Side-chain swaps in a minibinder against a bacterial HigB domain protein

The target was a bacterial HigB domain-containing protein, annotated as the antitoxin component of a toxin-antitoxin system.

Target sequence: MHIIARKTLIEFAEKYPDAKAPLKRWWTVCRKNNFGSFAELKRTFGSADIVLNCLIFNIGEGKYRLVARVNFTAYRLWIKYILPHKAYEKLNLREDEKCQ

Starting binder: SLLTKEDYDRVDEIGEKYFPEGGPGPQSKETLREFLEELYEAVKKEPKMRALVERALNKIDEAKTPEERNKLGESVHDEIIEMLMDAN

In silico complex, binder last:
């Protein structure tokens, strides 16, 4: 998967240093694999979820959530949010334009 | 890292500009060159990143198909992001 990151990866790892290694592992696994569907992705990321066009990944043993828009045909991810779990609970991804 | 927070923001903005959700990424030699030149300006203070982008600029003519040009652009962008992650 080709990953388009805003500054969110690096900024989040600076603000939350314990997210650095889990985010690097997530990024490495995504780069090494081309997932053509959510079912294929879920075999590698068993805790992943999908809401509309957004994937939700558990990072750092559930401390954090990474939300990425996906295009499975292009094998591409656009990171939209990286948040502490509590902040993630305040999102409504079904109404979020970034996931449409 | 010799790069500022603004330089990191610029790298991400370049990625979104050249790999839009509705588009295929760099397809022509001209678009690939534009992408790599913007990326160079953002990362040229870091010697390893500068050298990576310079090598890619020198390989543009070897990327003879739209798919090869797209893959060259993807590979350089991914490696820059990896280096940025490792520098923190």
């Amino acid at each position: 998967m080709h990953i388009i990151a805003r500054k969110t990866l690096i900024e989040f790892a600076e603000k939350y240093p314990d997210a650095k290694a889990p985010l690097k592992r997530w990024w490495t696994v995504c780069r090494k694999n081309n997932f053509g569907s959510f079912a294929e992705l879920k075999r590698t990321f068993g805790s992943a979820d999908i809401v509309l066009n957004c994937l939700i990944f558990n990072i750092g043993e559930g401390k954090y959530r990474l939300v990425a828009r996906v295009n499975f045909t292009a094998y591409r991810l656009w990171i939209k949010y990286i948040l502490p779990h509590k902040a993630y609970e305040k999102l409504n991804l079904r109404e979020d334009e970034k996931c449409q | 890292s010799l790069l500022t927070k603004e330089d990191y923001d610029r790298v991400d903005e370049i990625g979104e500009k050249y790999f839009p959700e509705g588009g295929p990424g760099p397809q022509s030699k001209e678009t690939l060159r534009e992408f790599l030149e913007e990326l160079y300006e953002a990362v040229k203070k870091e010697p390893k990143m500068r050298a990576l982008v310079e090598r890619a600029l020198n390989k543009i003519d070897e990327a003879k198909t739209p798919e090869e040009r797209n893959k060259l652009g993807e590979s350089v962008h991914d490696e820059i992001i990896e280096m940025l992650m490792d520098a923190n």

No affinities or structures were measured, so every contact and outcome here is a prediction.

1. K5R swapped the binder's Lys5, which formed a salt bridge from helix 1 to the target's Glu11. The predicted verdict for binding was essentially no change, and the parent sequence stayed. Arg5 paired with target Glu14 instead, apparently an even trade, while binder Asp9 lost its bridge to target Lys7.

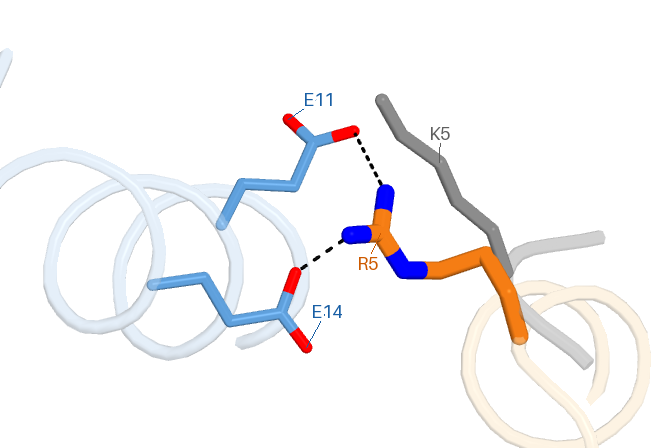
K5R near target Glu11 and Glu14, with the old side chain gray, the new one orange and target residues blue. Each close-up shows one of several predicted models, with close polar atoms joined by dashes; the text follows the consensus of the predictions, so the two can differ.

2. D12Y+E82F replaced two binder acids. Asp12 lay against target Ala5, Arg6 and Lys7, hydrogen-bonding to the Lys7 backbone; Glu82, in helix 4, touched target Trp27 and bridged to Lys24 and Arg31. With both swaps, the binder was predicted to hold the target less firmly, and they were dropped. The mutant could not be placed reliably. Aromatic rings probably suited these basic patches poorly, though neither swap could be blamed individually.

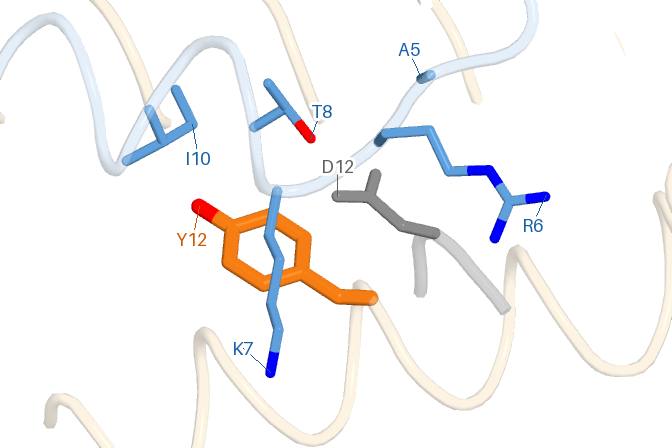
D12Y with target Ala5, Arg6, Lys7, Thr8 and Ile10.

3. I81W enlarged a helix 4 residue that only grazed the target's Trp27. Put simply, it made the binder stick more tightly in the prediction, and this mutant became the parent sequence. Trp81 lay against target Arg6, Lys7, Ile10 and Trp27. The broad indole probably covered nonpolar surface beyond isoleucine's reach, including the stems of the two basic side chains.

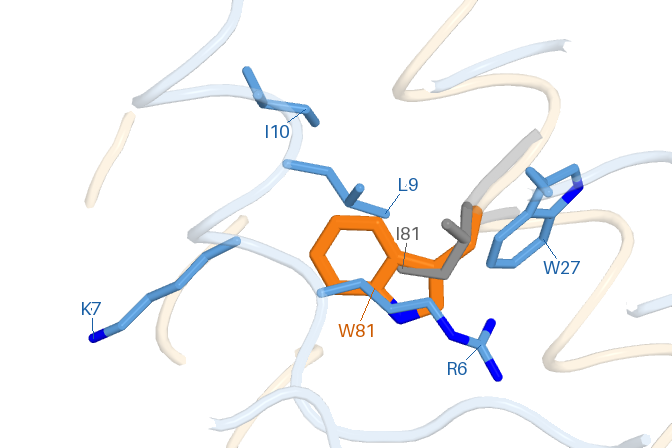
I81W with target Arg6, Lys7, Leu9, Ile10 and Trp27.

4. D78Y replaced the binder's Asp78, which bridged from helix 4 to target Arg6 and touched Arg31. The computed verdict was severe impairment, so the parent sequence stood. No dependable binding mode emerged, suggesting that a small acid fitted between these arginines much better than a bulky neutral ring.

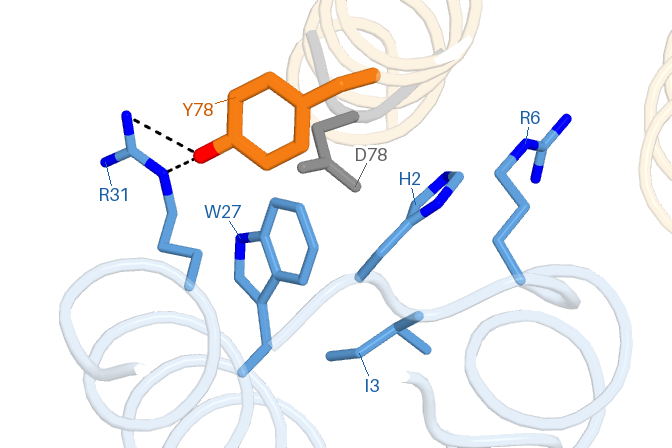
D78Y with target His2, Ile3, Arg6, Trp27 and Arg31.

5. F19Y+H77E altered a binder loop and helix 4. Phe19 rested against target His2, Ile4 and Arg76, with a backbone hydrogen bond to Trp78; His77 hydrogen-bonded to target His2. With this pair, the modelled binder held the target less firmly, and neither swap was kept. Glu77 preserved the hydrogen bond and added a bridge to target Arg6, but Tyr19 left Ile4 and binder Trp81 left Trp27. The lost packing may have outweighed the new charge pair.

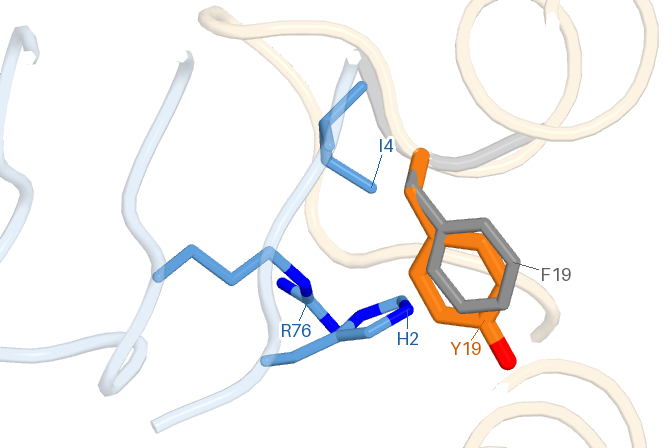
F19Y with target His2, Ile4 and Arg76.

6. E21R reversed the charge of a binder loop residue that bridged to target Arg69 and Lys80 and leaned on Trp78. It was predicted to make the binder stick far less tightly and was discarded. The mutant had no trustworthy placement, most likely because repulsion had replaced both salt bridges.

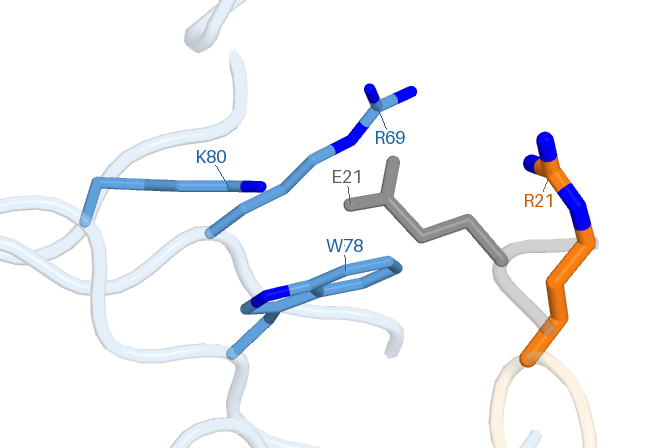
E21R with target Arg69, Trp78 and Lys80.

7. F19M+E82A removed the binder ring lying against target His2, Ile4 and Arg76, along with the acid bridging to Lys24 and Arg31. The predicted verdict was impairment, and the parent sequence remained. Met19 touched only target His2, and Ala82 only Trp27. Binder Glu79 picked up Arg31, apparently without making up the losses; either swap could have been responsible.

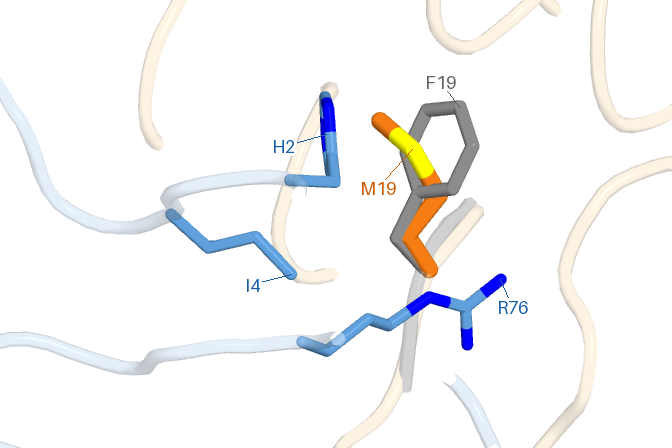
F19M with target His2, Ile4 and Arg76.

8. F19Y was next made alone, adding a hydroxyl to the binder ring beside target His2, Ile4 and Arg76. With it, the binder was expected to hold the target less firmly, and Phe19 stayed. Tyr19 kept only Arg76 and lost the backbone bond to target Trp78. The hydroxyl may have displaced the ring, which could also have contributed in mutant 5.

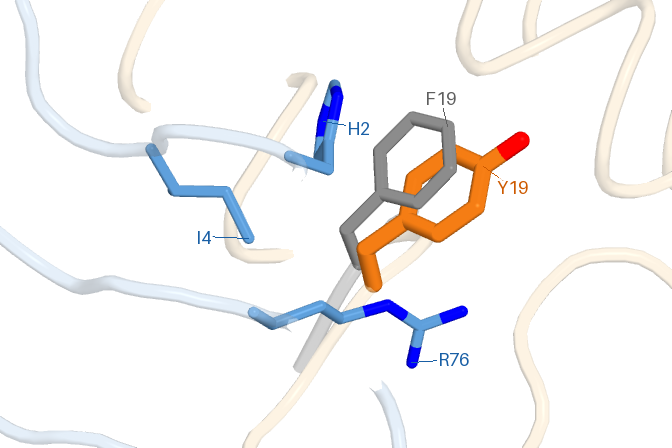
The single swap F19Y with target His2, Ile4 and Arg76.

9. W81D put a small acid in place of the binder indole spanning target Arg6, Lys7, Ile10 and Trp27. Put simply, the modelled binder stuck far less tightly, so Trp81 was retained. Asp81 reached only Trp27, the binder shifted, and its Tyr8 and Asn88 left target Ile10. Despite the positive charges nearby, this site seemed to need nonpolar bulk.

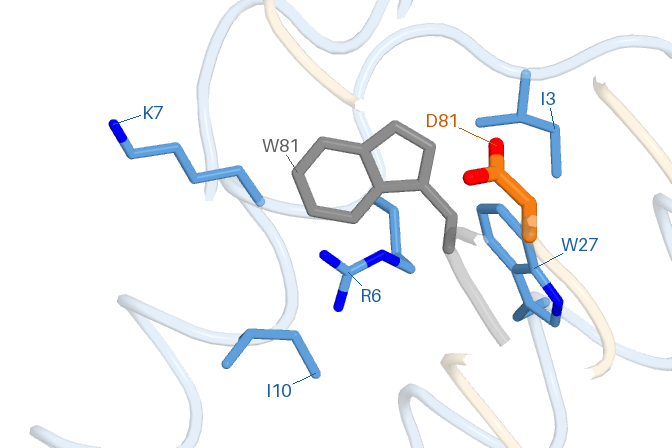
W81D with target Ile3, Arg6, Lys7, Ile10 and Trp27.

10. G15S+N70D changed two marginal binder contacts: Gly15 in helix 1 brushed target Ile4, and Asn70 in helix 4 brushed Arg76. The computed verdict was improvement, and both entered the parent sequence. Asp70 bridged to target Arg76, while Ser15 just skimmed Ala5 and Arg6. Binder Glu16 gained a bridge to Arg6, although Glu21 lost Arg69 and Phe19 lost His2 and Arg76. The new charge pairs plausibly helped, but neither swap was tested alone.

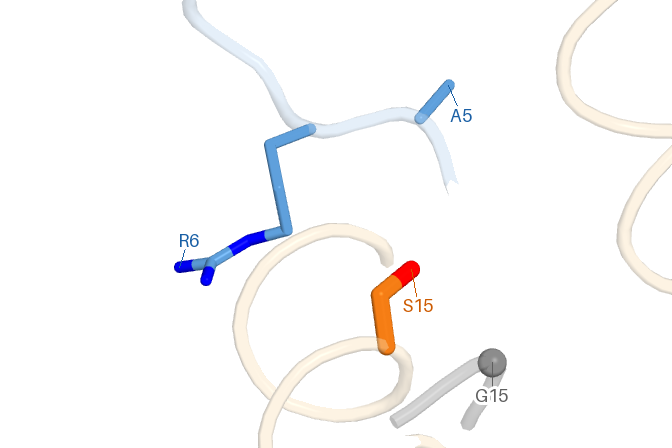
G15S with target Ala5 and Arg6.

11. D86R reversed the binder charge that paired with target Lys24 near the end of helix 4. With it, the binder was predicted to hold the target much less firmly, and the swap was dropped. Arg86 found no lasting partner, presumably repelled by the lysine, and binder Asp12 lost its bridge to target Arg6.

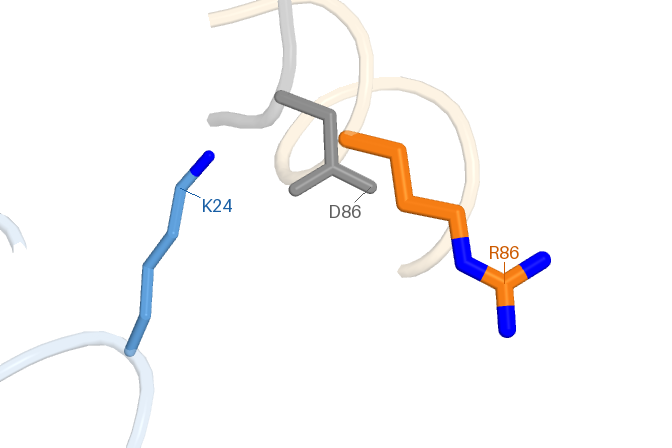
D86R with target Lys24.

12. K5I replaced the binder's Lys5, which now sat near the like-charged target Lys7. In the prediction it made the binder stick far less tightly, leaving the parent sequence in place. The complex could not be modelled with confidence. The contacts did not explain this, although the tolerance for arginine hinted at a preference for long, charged side chains here.

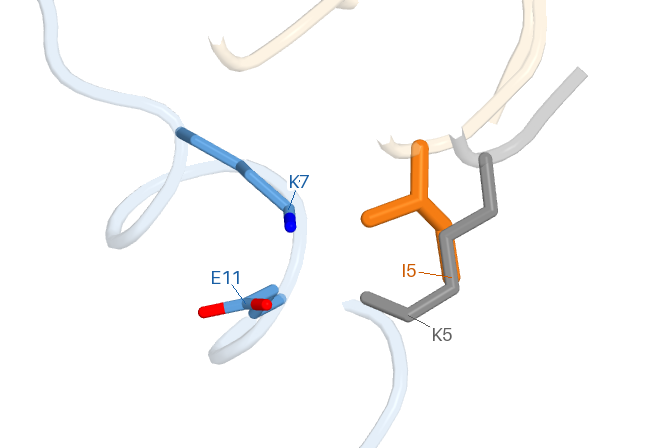
K5I with target Lys7 and Glu11.

13. H77F put a larger, nonpolar ring at the binder's His77, then resting against target Ile4. The predicted verdict was strong impairment, and histidine stayed. Phe77 made no persistent contact, and binder Phe19 lost both target Ile4 and its backbone bond to Trp78. The phenyl ring may have fitted poorly and disturbed the nearby loop.

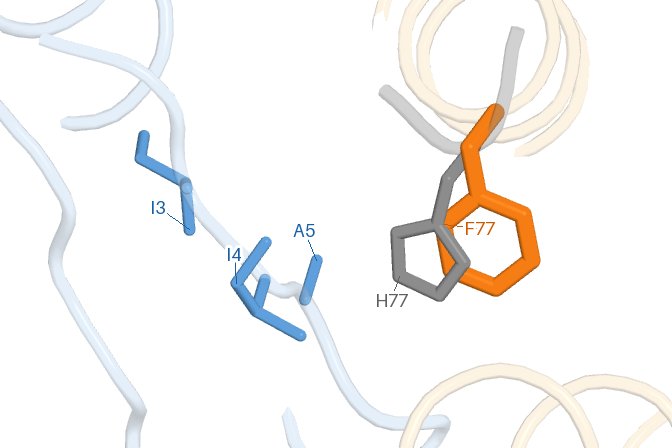
H77F with target Ile3, Ile4 and Ala5.

14. H77Q gave the same binder position, beside target Ile4, a flexible amide. With it, the modelled binder held the target much less firmly, and it was set aside. Gln77 only grazed target Ile3 and Ile4, while binder Asp12 and Glu16 lost their bridges to Arg6. Since neither a plain ring nor a polar chain would do, histidine's combination of flatness and polarity probably mattered.

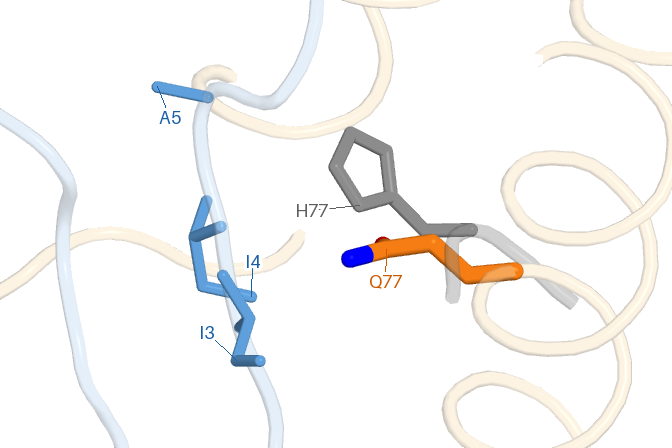
H77Q with target Ile3, Ile4 and Ala5.

15. D9E+M85V lengthened the binder's Asp9, which bridged to target Lys7, and shortened Met85, which contacted target Leu9, Lys24 and Trp27. Together they were predicted to make the binder stick far less tightly, and neither was kept. Glu9 touched Lys7 without the bridge and approached the like-charged target Glu11; Val85 no longer reached Leu9. Either mismatch in length could have been costly.

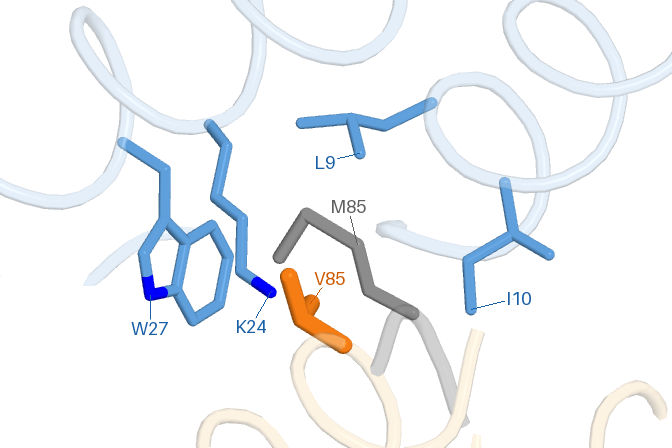
M85V with target Leu9, Ile10, Lys24 and Trp27.

16. D12E added a methylene to the binder's Asp12, which bridged to target Arg6, touched Lys7 and hydrogen-bonded to its backbone. The computed verdict was improvement, giving a new parent sequence. Glu12 kept those interactions and also lay along Arg6. Binder Glu21 regained target Arg69, and Phe19 and His77 regained His2, though a few other contacts lapsed. The extra reach may have let the interface settle better.

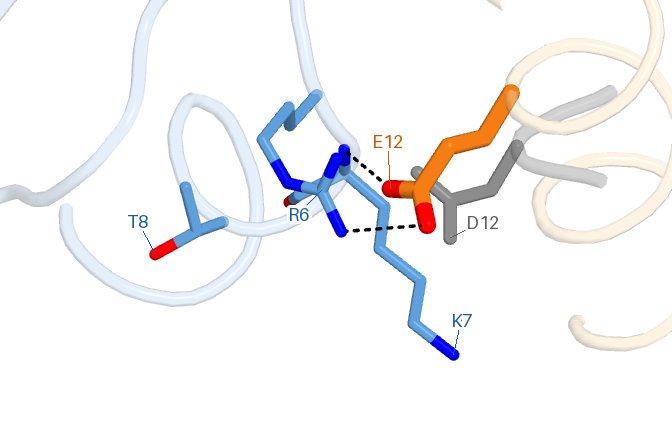
D12E with target Arg6, Lys7 and Thr8.

17. F19I put a branched aliphatic side chain at the binder's Phe19, which contacted target His2 and Ile4 and made a backbone bond to Trp78. With it, the binder was predicted to hold the target far less firmly, and the parent sequence stood. No reliable complex emerged. Together with the tyrosine and methionine mutants, this suggested a site suited to an unsubstituted phenyl ring.

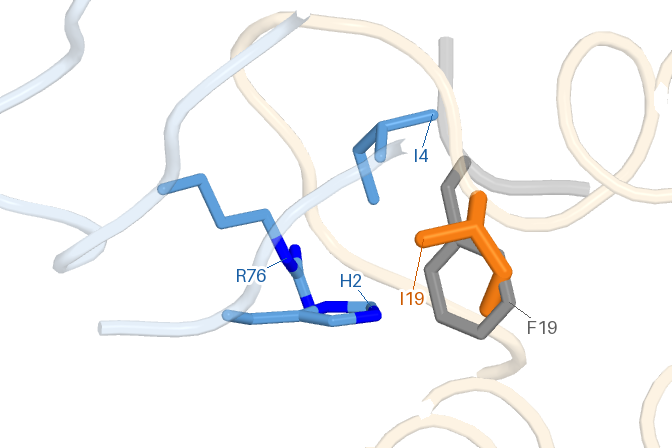
F19I laid onto the parent sequence's pose, with target His2, Ile4 and Arg76.

The best design was mutant 16, carrying D12E+G15S+N70D+I81W. It had a confidently modelled interface and was predicted to bind far better than the starting binder.

Final binder: SLLTKEDYDRVEEISEKYFPEGGPGPQSKETLREFLEELYEAVKKEPKMRALVERALNKIDEAKTPEERDKLGESVHDEIWEMLMDAN

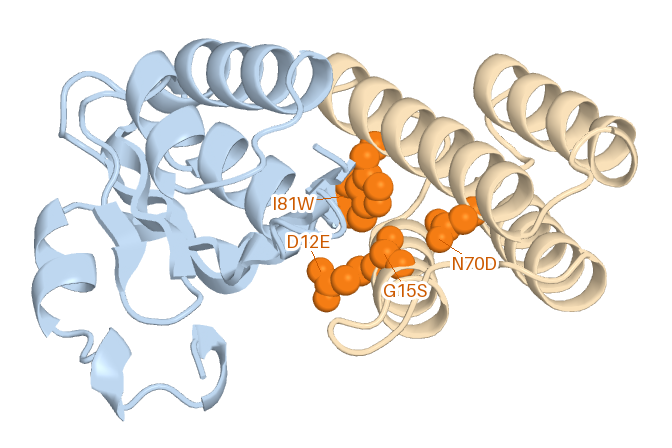
The final complex, with the target pale blue, the binder pale orange and side chains differing from the start as orange spheres.

The predictions favored nonpolar anchors surrounded by acids. On the binder, position 81 wanted a large aromatic reaching target Ile10 and Trp27, with the long Met85 alongside. Phe19 and His77 suited target His2 and Ile4, and every mutant that replaced either fared worse.

The target's basic residues were best met by binder acids: Asp9 at Lys7, Glu12 and Glu16 at Arg6, Glu21 at Arg69 and Lys80, Asp70 and Glu74 at Arg76, Asp78 and Glu82 at Arg31, and Glu82 and Asp86 at Lys24. Length counted too, with glutamate preferred to aspartate at 12. The predictions argued against positive charge at binder positions 21 and 86, aromatic replacements for the interface acids, a small acid at 81, and isoleucine in place of the basic residue at 5.